Engineer: The target is the UPF0147 protein Vdis_0933 from Thermoprotei: MFLYLIINDCSAKRSFLVVKNMSSRQTPGLSRDETDERIKQALYYLTRVVQDMGIPRNIRRAASEAVRVLMDPNMSPGLKASTVISILDEALADPNMPLFSRVIFWQVISLLEQIKDSV

The starting nanobody, numbered sequentially along its chain, is: AVQLQASGGGFVQPGGSLRLSCAASGFTSSIFVMGWFRQAPGKEREFVSAIVWSSGTTYYADSVKGRFTISRDNSKNTVYLQMNSLRAEDTATYYCAALLNGSVWPINDLLYWGQGTQVTVSS

Folding the sequences together gives this model.
Amino acid sequence: MFLYLIINDCSAKRSFLVVKNMSSRQTPGLSRDETDERIKQALYYLTRVVQDMGIPRNIRRAASEAVRVLMDPNMSPGLKASTVISILDEALADPNMPLFSRVIFWQVISLLEQIKDSV
Amino acid sequence: AVQLQASGGGFVQPGGSLRLSCAASGFTSSIFVMGWFRQAPGKEREFVSAIVWSSGTTYYADSVKGRFTISRDNSKNTVYLQMNSLRAEDTATYYCAALLNGSVWPINDLLYWGQGTQVTVSS
């Protein structure tokens, strides 16, 4: 709930000093290290949704299932990405999804779409 | 610097229509999603509508479904919200927002926001 209030109160202004090393793609797909980092970041975001009891159960369940997929050692990164994107897209169809969780799910999809292309 | 320039707000009678637009500029990565949120006095900011930039997939809050239509113009980096059959409860400050591809930010900095534009529906 606290994070929801922060997101609603945030300025649209972005710091020019915070620039990612990956501002543009140089080749098709990601390196293994870049892929691992994106999965780690996705897990970080999704765990916040899983742990927030103010978020509806169906949304927390979708996040939990996505976490399980990302942790599965028997799935390729591309399959992980496509599977999680499908799970989160289904949840995003809920018109009453809380803002905080909606932004998180979009962010995770954005991160994982680049892995999907790297198969 | 990323800038979101929103326009099209105004004063309208119930049943009337308005069209909001929001142009994005100054971004270094591509747009993933753009959308609209609104905040009425004394209420939390709420989701209205969004569009996924690459696929054109749209999302709507239940309260606006069937009355509002979101669209985009890729060549102008602009999102639109056509608001029809307006009701008094649609009165709010409307905010344009964008999520860019590949950003890794603290959660409270994920969205870029424009300044609000006022929509007032009153008889």

Analyst: The structures and binding changes all come from a computational model, not from measurement.

Engineer: Is the S103I variant predicted to be a stronger binder?

Analyst: Yes, stronger, and it becomes the working design. In CDR3, Ser103 makes a backbone hydrogen bond to target Gln107, whereas isoleucine rests against target Glu37 and Gln41. Covering their side-chain carbons may help, though the binder also shifts position.

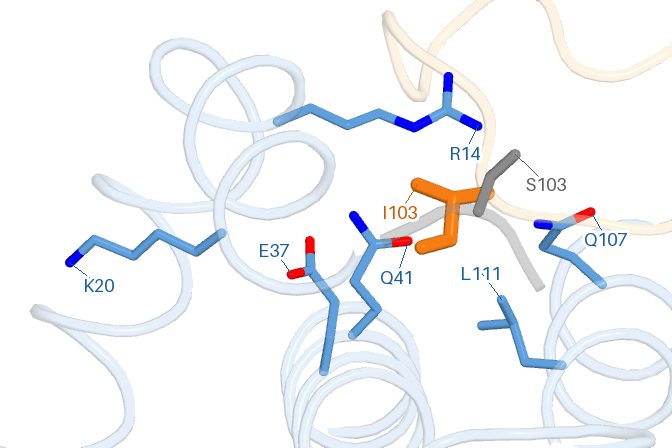
S103I near target Glu37, Gln41 and Gln107, with the old side chain gray, the new one orange and target residues blue. Each close-up shows one of several predicted models, with close polar atoms joined by dashes; some don't hold up in repeat predictions, and the text doesn't count them.

Engineer: Will the target be bound less tightly after I107W?

Analyst: Yes, less tightly in the model, so Ile107 stays. This CDR3 residue lies against target Tyr45 and Ile104, while tryptophan meets target Phe100 instead. The broad ring probably fits this hydrophobic patch less well.

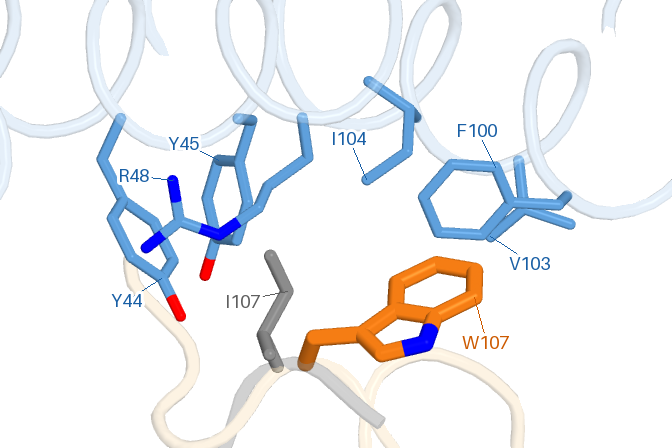
I107W among target Tyr45, Phe100 and Ile104.

Engineer: Consider I103T. Does it raise, lower, or preserve predicted binding?

Analyst: Lowers it. Threonine gives up isoleucine's packing with target Glu37 and Gln41 and only grazes target Tyr45 and Gln107. A smaller, more polar side chain seems to offer too little nonpolar surface.

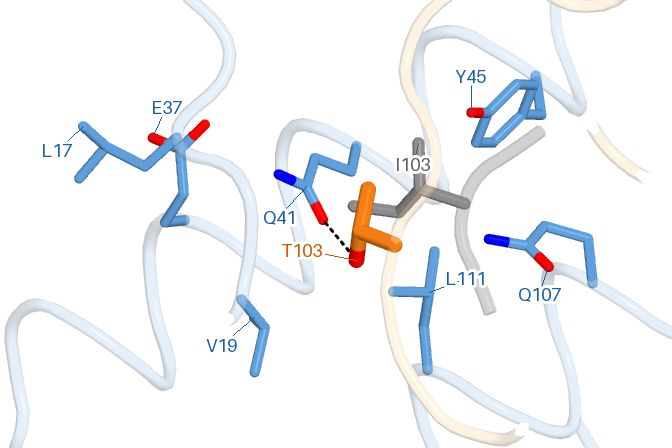
I103T with target Glu37, Gln41, Tyr45 and Gln107.

Engineer: Is the V52R variant expected to bind more strongly?

Analyst: Yes, far more strongly, and the mutation joins the working design. Val52 in CDR2 has no consistent partner, but arginine forms salt bridges with target Asp89 and Glu113. Its length and positive charge appear well matched to that acidic pair.

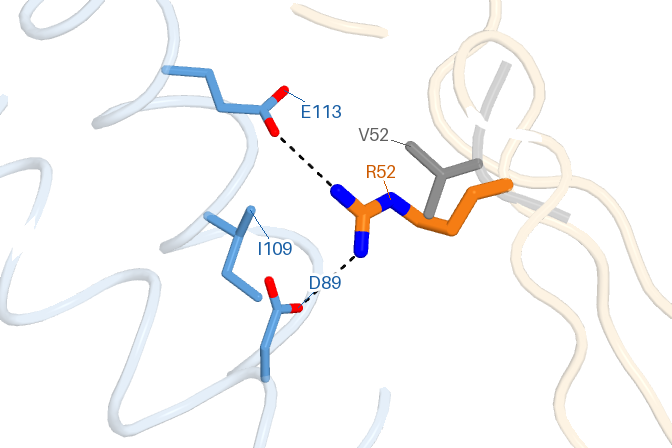
V52R with target Asp89, Ile109 and Glu113.

Engineer: Will R52Q loosen the hold on the target?

Analyst: Yes, the predicted hold is looser. Both salt bridges disappear, leaving only faint contact with target Asp89 and Glu113. Glutamine is polar, but shorter and uncharged, which likely explains the loss.

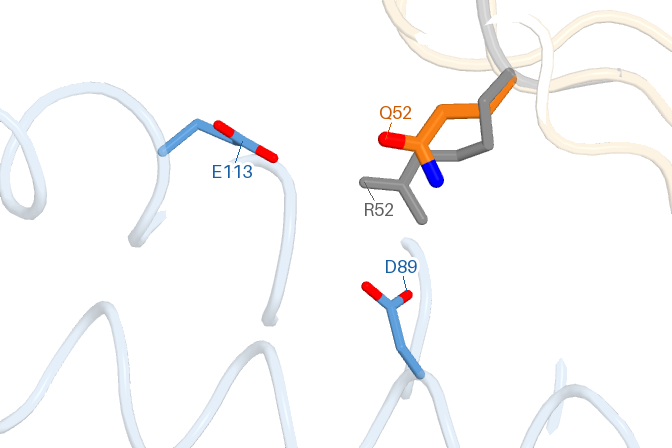
R52Q beside target Asp89 and Glu113, with the old binder overlaid on the new pose.

Engineer: Take R52I. Does it raise, lower, or preserve binding?

Analyst: Lowers it sharply in the model, so Arg52 stays. Isoleucine cannot pair with the target's acids and merely brushes target Trp106. Elsewhere, binder Tyr59 loses its packing with target Trp106, and binder Trp105 with target Tyr44, which may add to the cost.

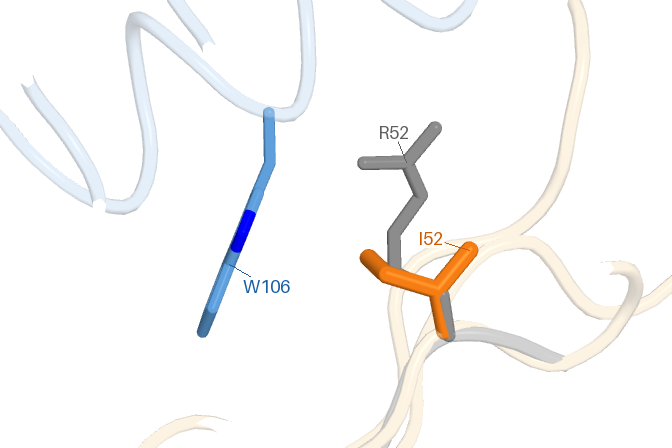
R52I near target Trp106, with the old binder overlaid on the new pose.

Engineer: Is the L111D variant a stronger binder?

Analyst: No, it's predicted to be far weaker. Leu111 in CDR3 sits against target Val103, while aspartate finds no lasting partner. The binder shifts and CDR3 trades several contacts, losing, for example, the backbone hydrogen bond from its Gly102 to target Gln107 and gaining one from its Trp105. A charge seems poorly suited to this hydrophobic spot.

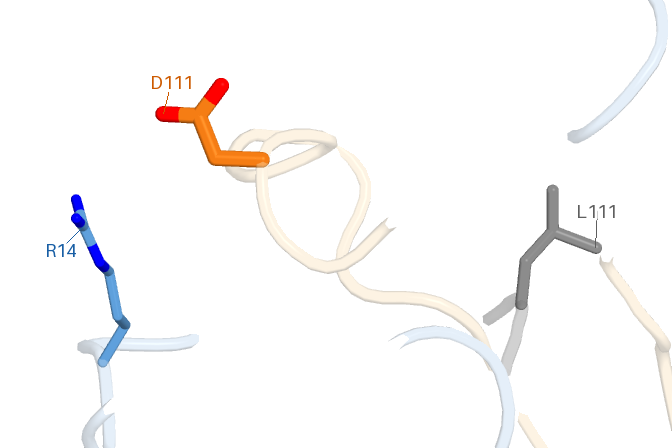
L111D near target Arg14, with the old binder overlaid on the new pose.

Engineer: Will the target be bound less tightly after L99I?

Analyst: Yes, less tightly, by prediction. Leu99 in CDR3 contacts target Trp106 and Gln107. Isoleucine keeps the first but exchanges the second for target Val103. The two side chains are the same size, so the position of the branch probably matters.

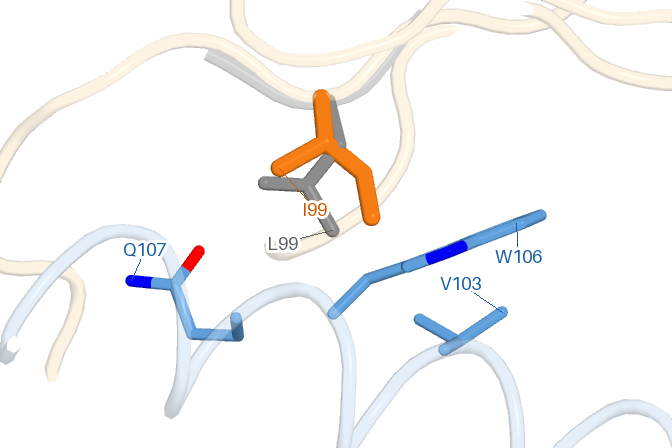
L99I with target Val103, Trp106 and Gln107, the old binder overlaid on the new pose.

Engineer: Consider L99Y. Does computed binding rise, fall, or hold?

Analyst: It falls steeply, so Leu99 stays. Tyrosine keeps leucine's partners, adds target Val103 and hydrogen-bonds to target Gln107. But the binder moves, and despite some new contacts elsewhere, its Tyr59, Asp62 and Ile103 lose interactions with target Trp106, Asn96 and Gln41, respectively. Making room for the ring may cost more than it gains.

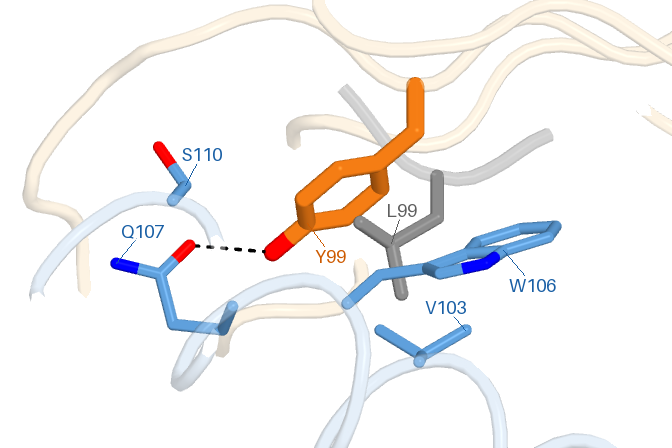
L99Y among target Val103, Trp106, Gln107 and Ser110.

Engineer: Does L100P make a stronger binder?

Analyst: No, a far weaker one in the model. Leu100 in CDR3 only skims target Gln107 and Ser110, and proline skims just the latter. That hardly explains the drop, though proline may restrict the loop's backbone unfavorably.

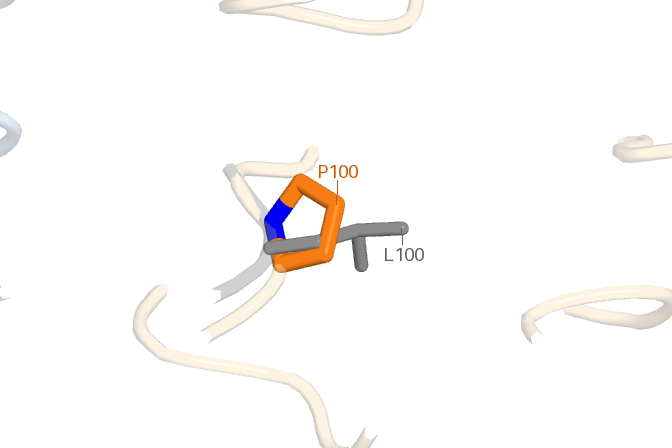
L100P with the old binder overlaid on the new pose and no target residue close enough to draw.

Engineer: Will the target be held less tightly after L100T?

Analyst: Yes, predicted binding is weaker. Threonine makes the same light contacts with target Gln107 and Ser110, so these give no explanation. Leucine may help support the loop's shape.

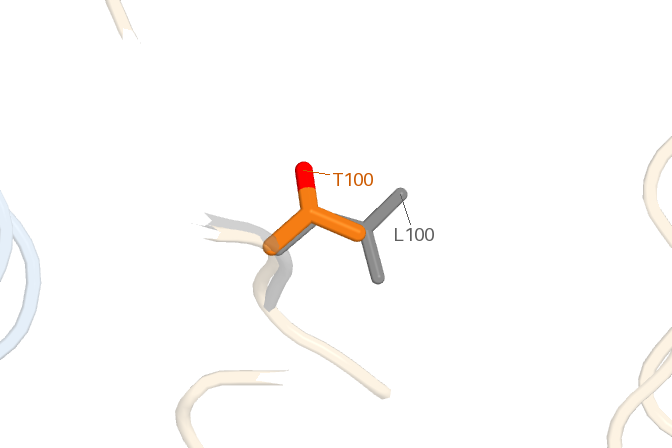
L100T with the old binder overlaid on the new pose and no target residue in drawing range.

Engineer: Consider F32W. Does it raise, lower, or preserve binding?

Analyst: Lowers it greatly, the model says. Phe32 in CDR1 nestles against target Trp106, Ile109 and Ser110. Tryptophan keeps the last two and adds target Glu113, but swaps packing with Trp106 for a hydrogen bond to its backbone. Binder Leu99 also loses its packing with target Gln107, suggesting that the larger ring disturbs a close fit.

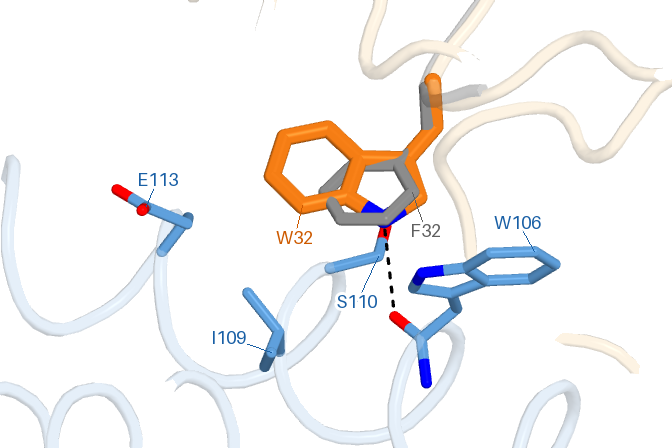
F32W with target Trp106, Ile109, Ser110 and Glu113.

Engineer: Is the L100Q variant a stronger binder?

Analyst: No, it's predicted to be weaker, and Leu100 stays. The glancing contacts with target Gln107 and Ser110 are again unchanged. With proline, threonine and glutamine all behind, leucine's contribution may lie within the binder itself.

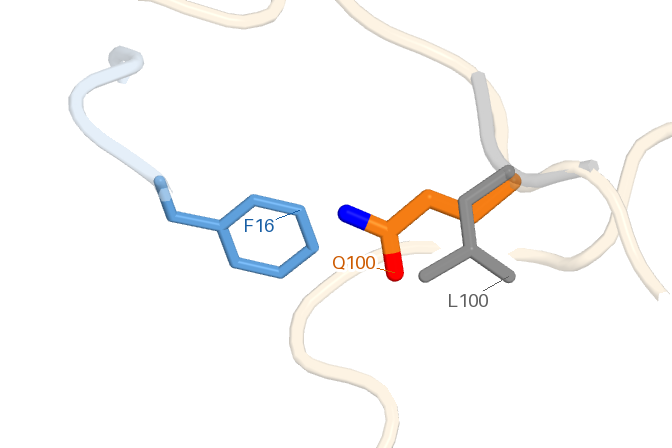
L100Q near target Phe16, with the old binder overlaid on the new pose.

Engineer: Will the target be bound less tightly after P106D?

Analyst: No, more tightly in the model, so this round adds P106D to the working design. Pro106 in CDR3 has no stable contact, and aspartate only grazes target Tyr45. However, binder Val104 gains a backbone hydrogen bond to target Gln41, and binder Trp105 gains packing with target Lys40. Removing proline's constraint may let these neighbors settle.

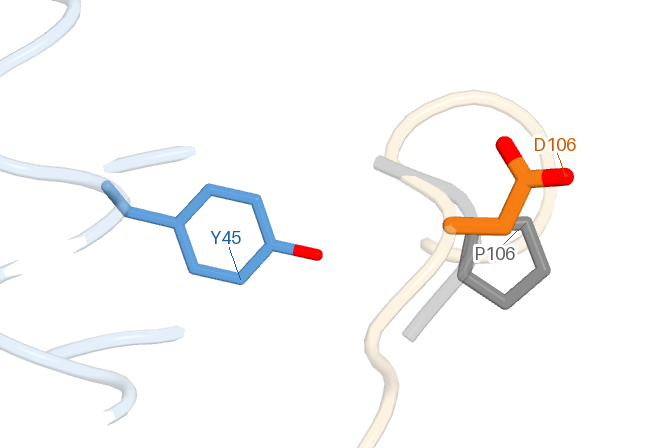
P106D beside target Tyr45.

Engineer: Take I103V. Does it raise, lower, or preserve predicted binding?

Analyst: Preserves it, and Ile103 stays. Isoleucine now lies against target Glu37 and Arg38, and valine reaches both plus target Gln41. Valine resembles threonine in shape, so nonpolar character may matter more than size, although threonine's round uses an earlier working design.

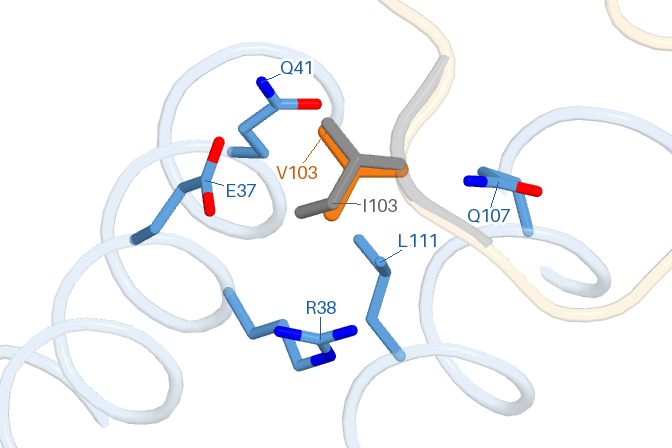
I103V with target Glu37, Arg38 and Gln41.

Engineer: Is the S54R variant a stronger binder?

Analyst: No, it's expected to bind about as well, and it isn't kept. Ser54 in CDR2 has no regular partner, while arginine forms a salt bridge with target Asp117. The cost of shedding water and ordering a long side chain may cancel the gain.

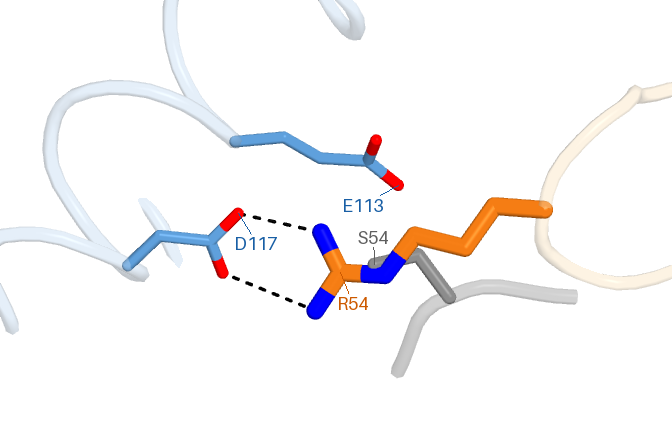
S54R near target Glu113 and Asp117.

Engineer: Will the target be bound less tightly after N101H?

Analyst: No, about equally tightly by prediction, so Asn101 stays in CDR3. Asparagine hydrogen-bonds to target Ser110. Histidine bonds to that residue's backbone and leans on target Ser110, Glu113 and Gln114. Binder Phe32 and Trp105 gain contacts too, yet the additions bring no clear benefit.

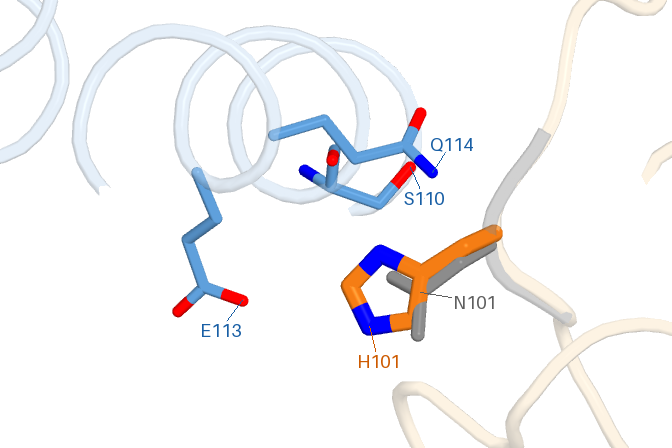
N101H with target Ser110, Glu113 and Gln114, the old binder overlaid on the new pose.

Engineer: Consider I107L. Does it raise, lower, or preserve binding?

Analyst: Preserves it in the model, and Ile107 remains. Both side chains fit against target Tyr45, Phe100 and Ile104. This patch seems to accept either medium aliphatic shape more readily than tryptophan.

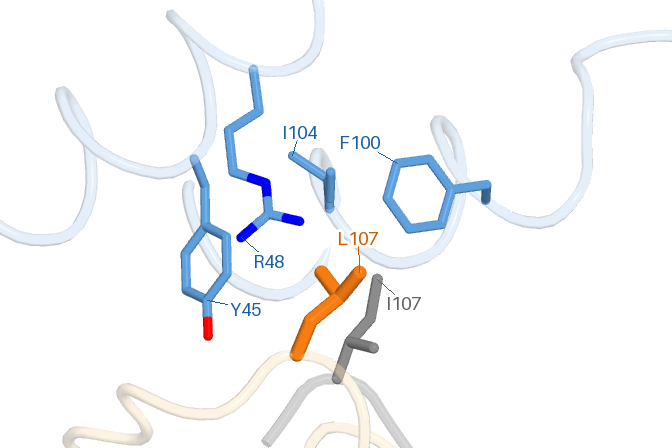
I107L among target Tyr45, Phe100 and Ile104.

Engineer: Which design comes out best overall?

Analyst: The one carrying V52R/S103I/P106D, which has a confidently modelled interface and is predicted to bind far better than the start: AVQLQASGGGFVQPGGSLRLSCAASGFTSSIFVMGWFRQAPGKEREFVSAIRWSSGTTYYADSVKGRFTISRDNSKNTVYLQMNSLRAEDTATYYCAALLNGIVWDINDLLYWGQGTQVTVSS

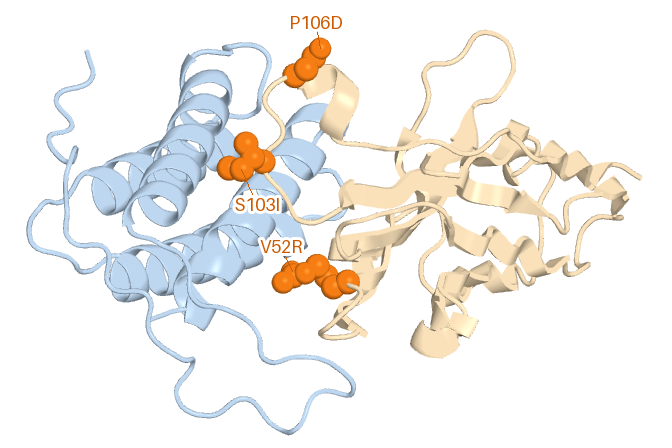
The final complex, with the target pale blue, the binder pale orange and the side chains changed by V52R/S103I/P106D as orange spheres.

Engineer: What does this target want from a binder?

Analyst: The predictions favor close hydrophobic packing around target Trp106, supplied by binder Phe32, Val33, Phe47, Ala50, Tyr59 and Leu99, together with arginine at binder position 52 to pair with target Asp89 and Glu113. In CDR3, they favor leucine at 99, 100 and 111, isoleucine or valine at 103, isoleucine or leucine at 107, and aspartate over proline at 106.

They argue against larger rings at binder positions 32, 99 and 107, isoleucine at 99, losing the charge at 52, aspartate at 111, and proline or polar replacements at 100. Extra contacts alone don't ensure better predicted binding, especially when they displace existing ones.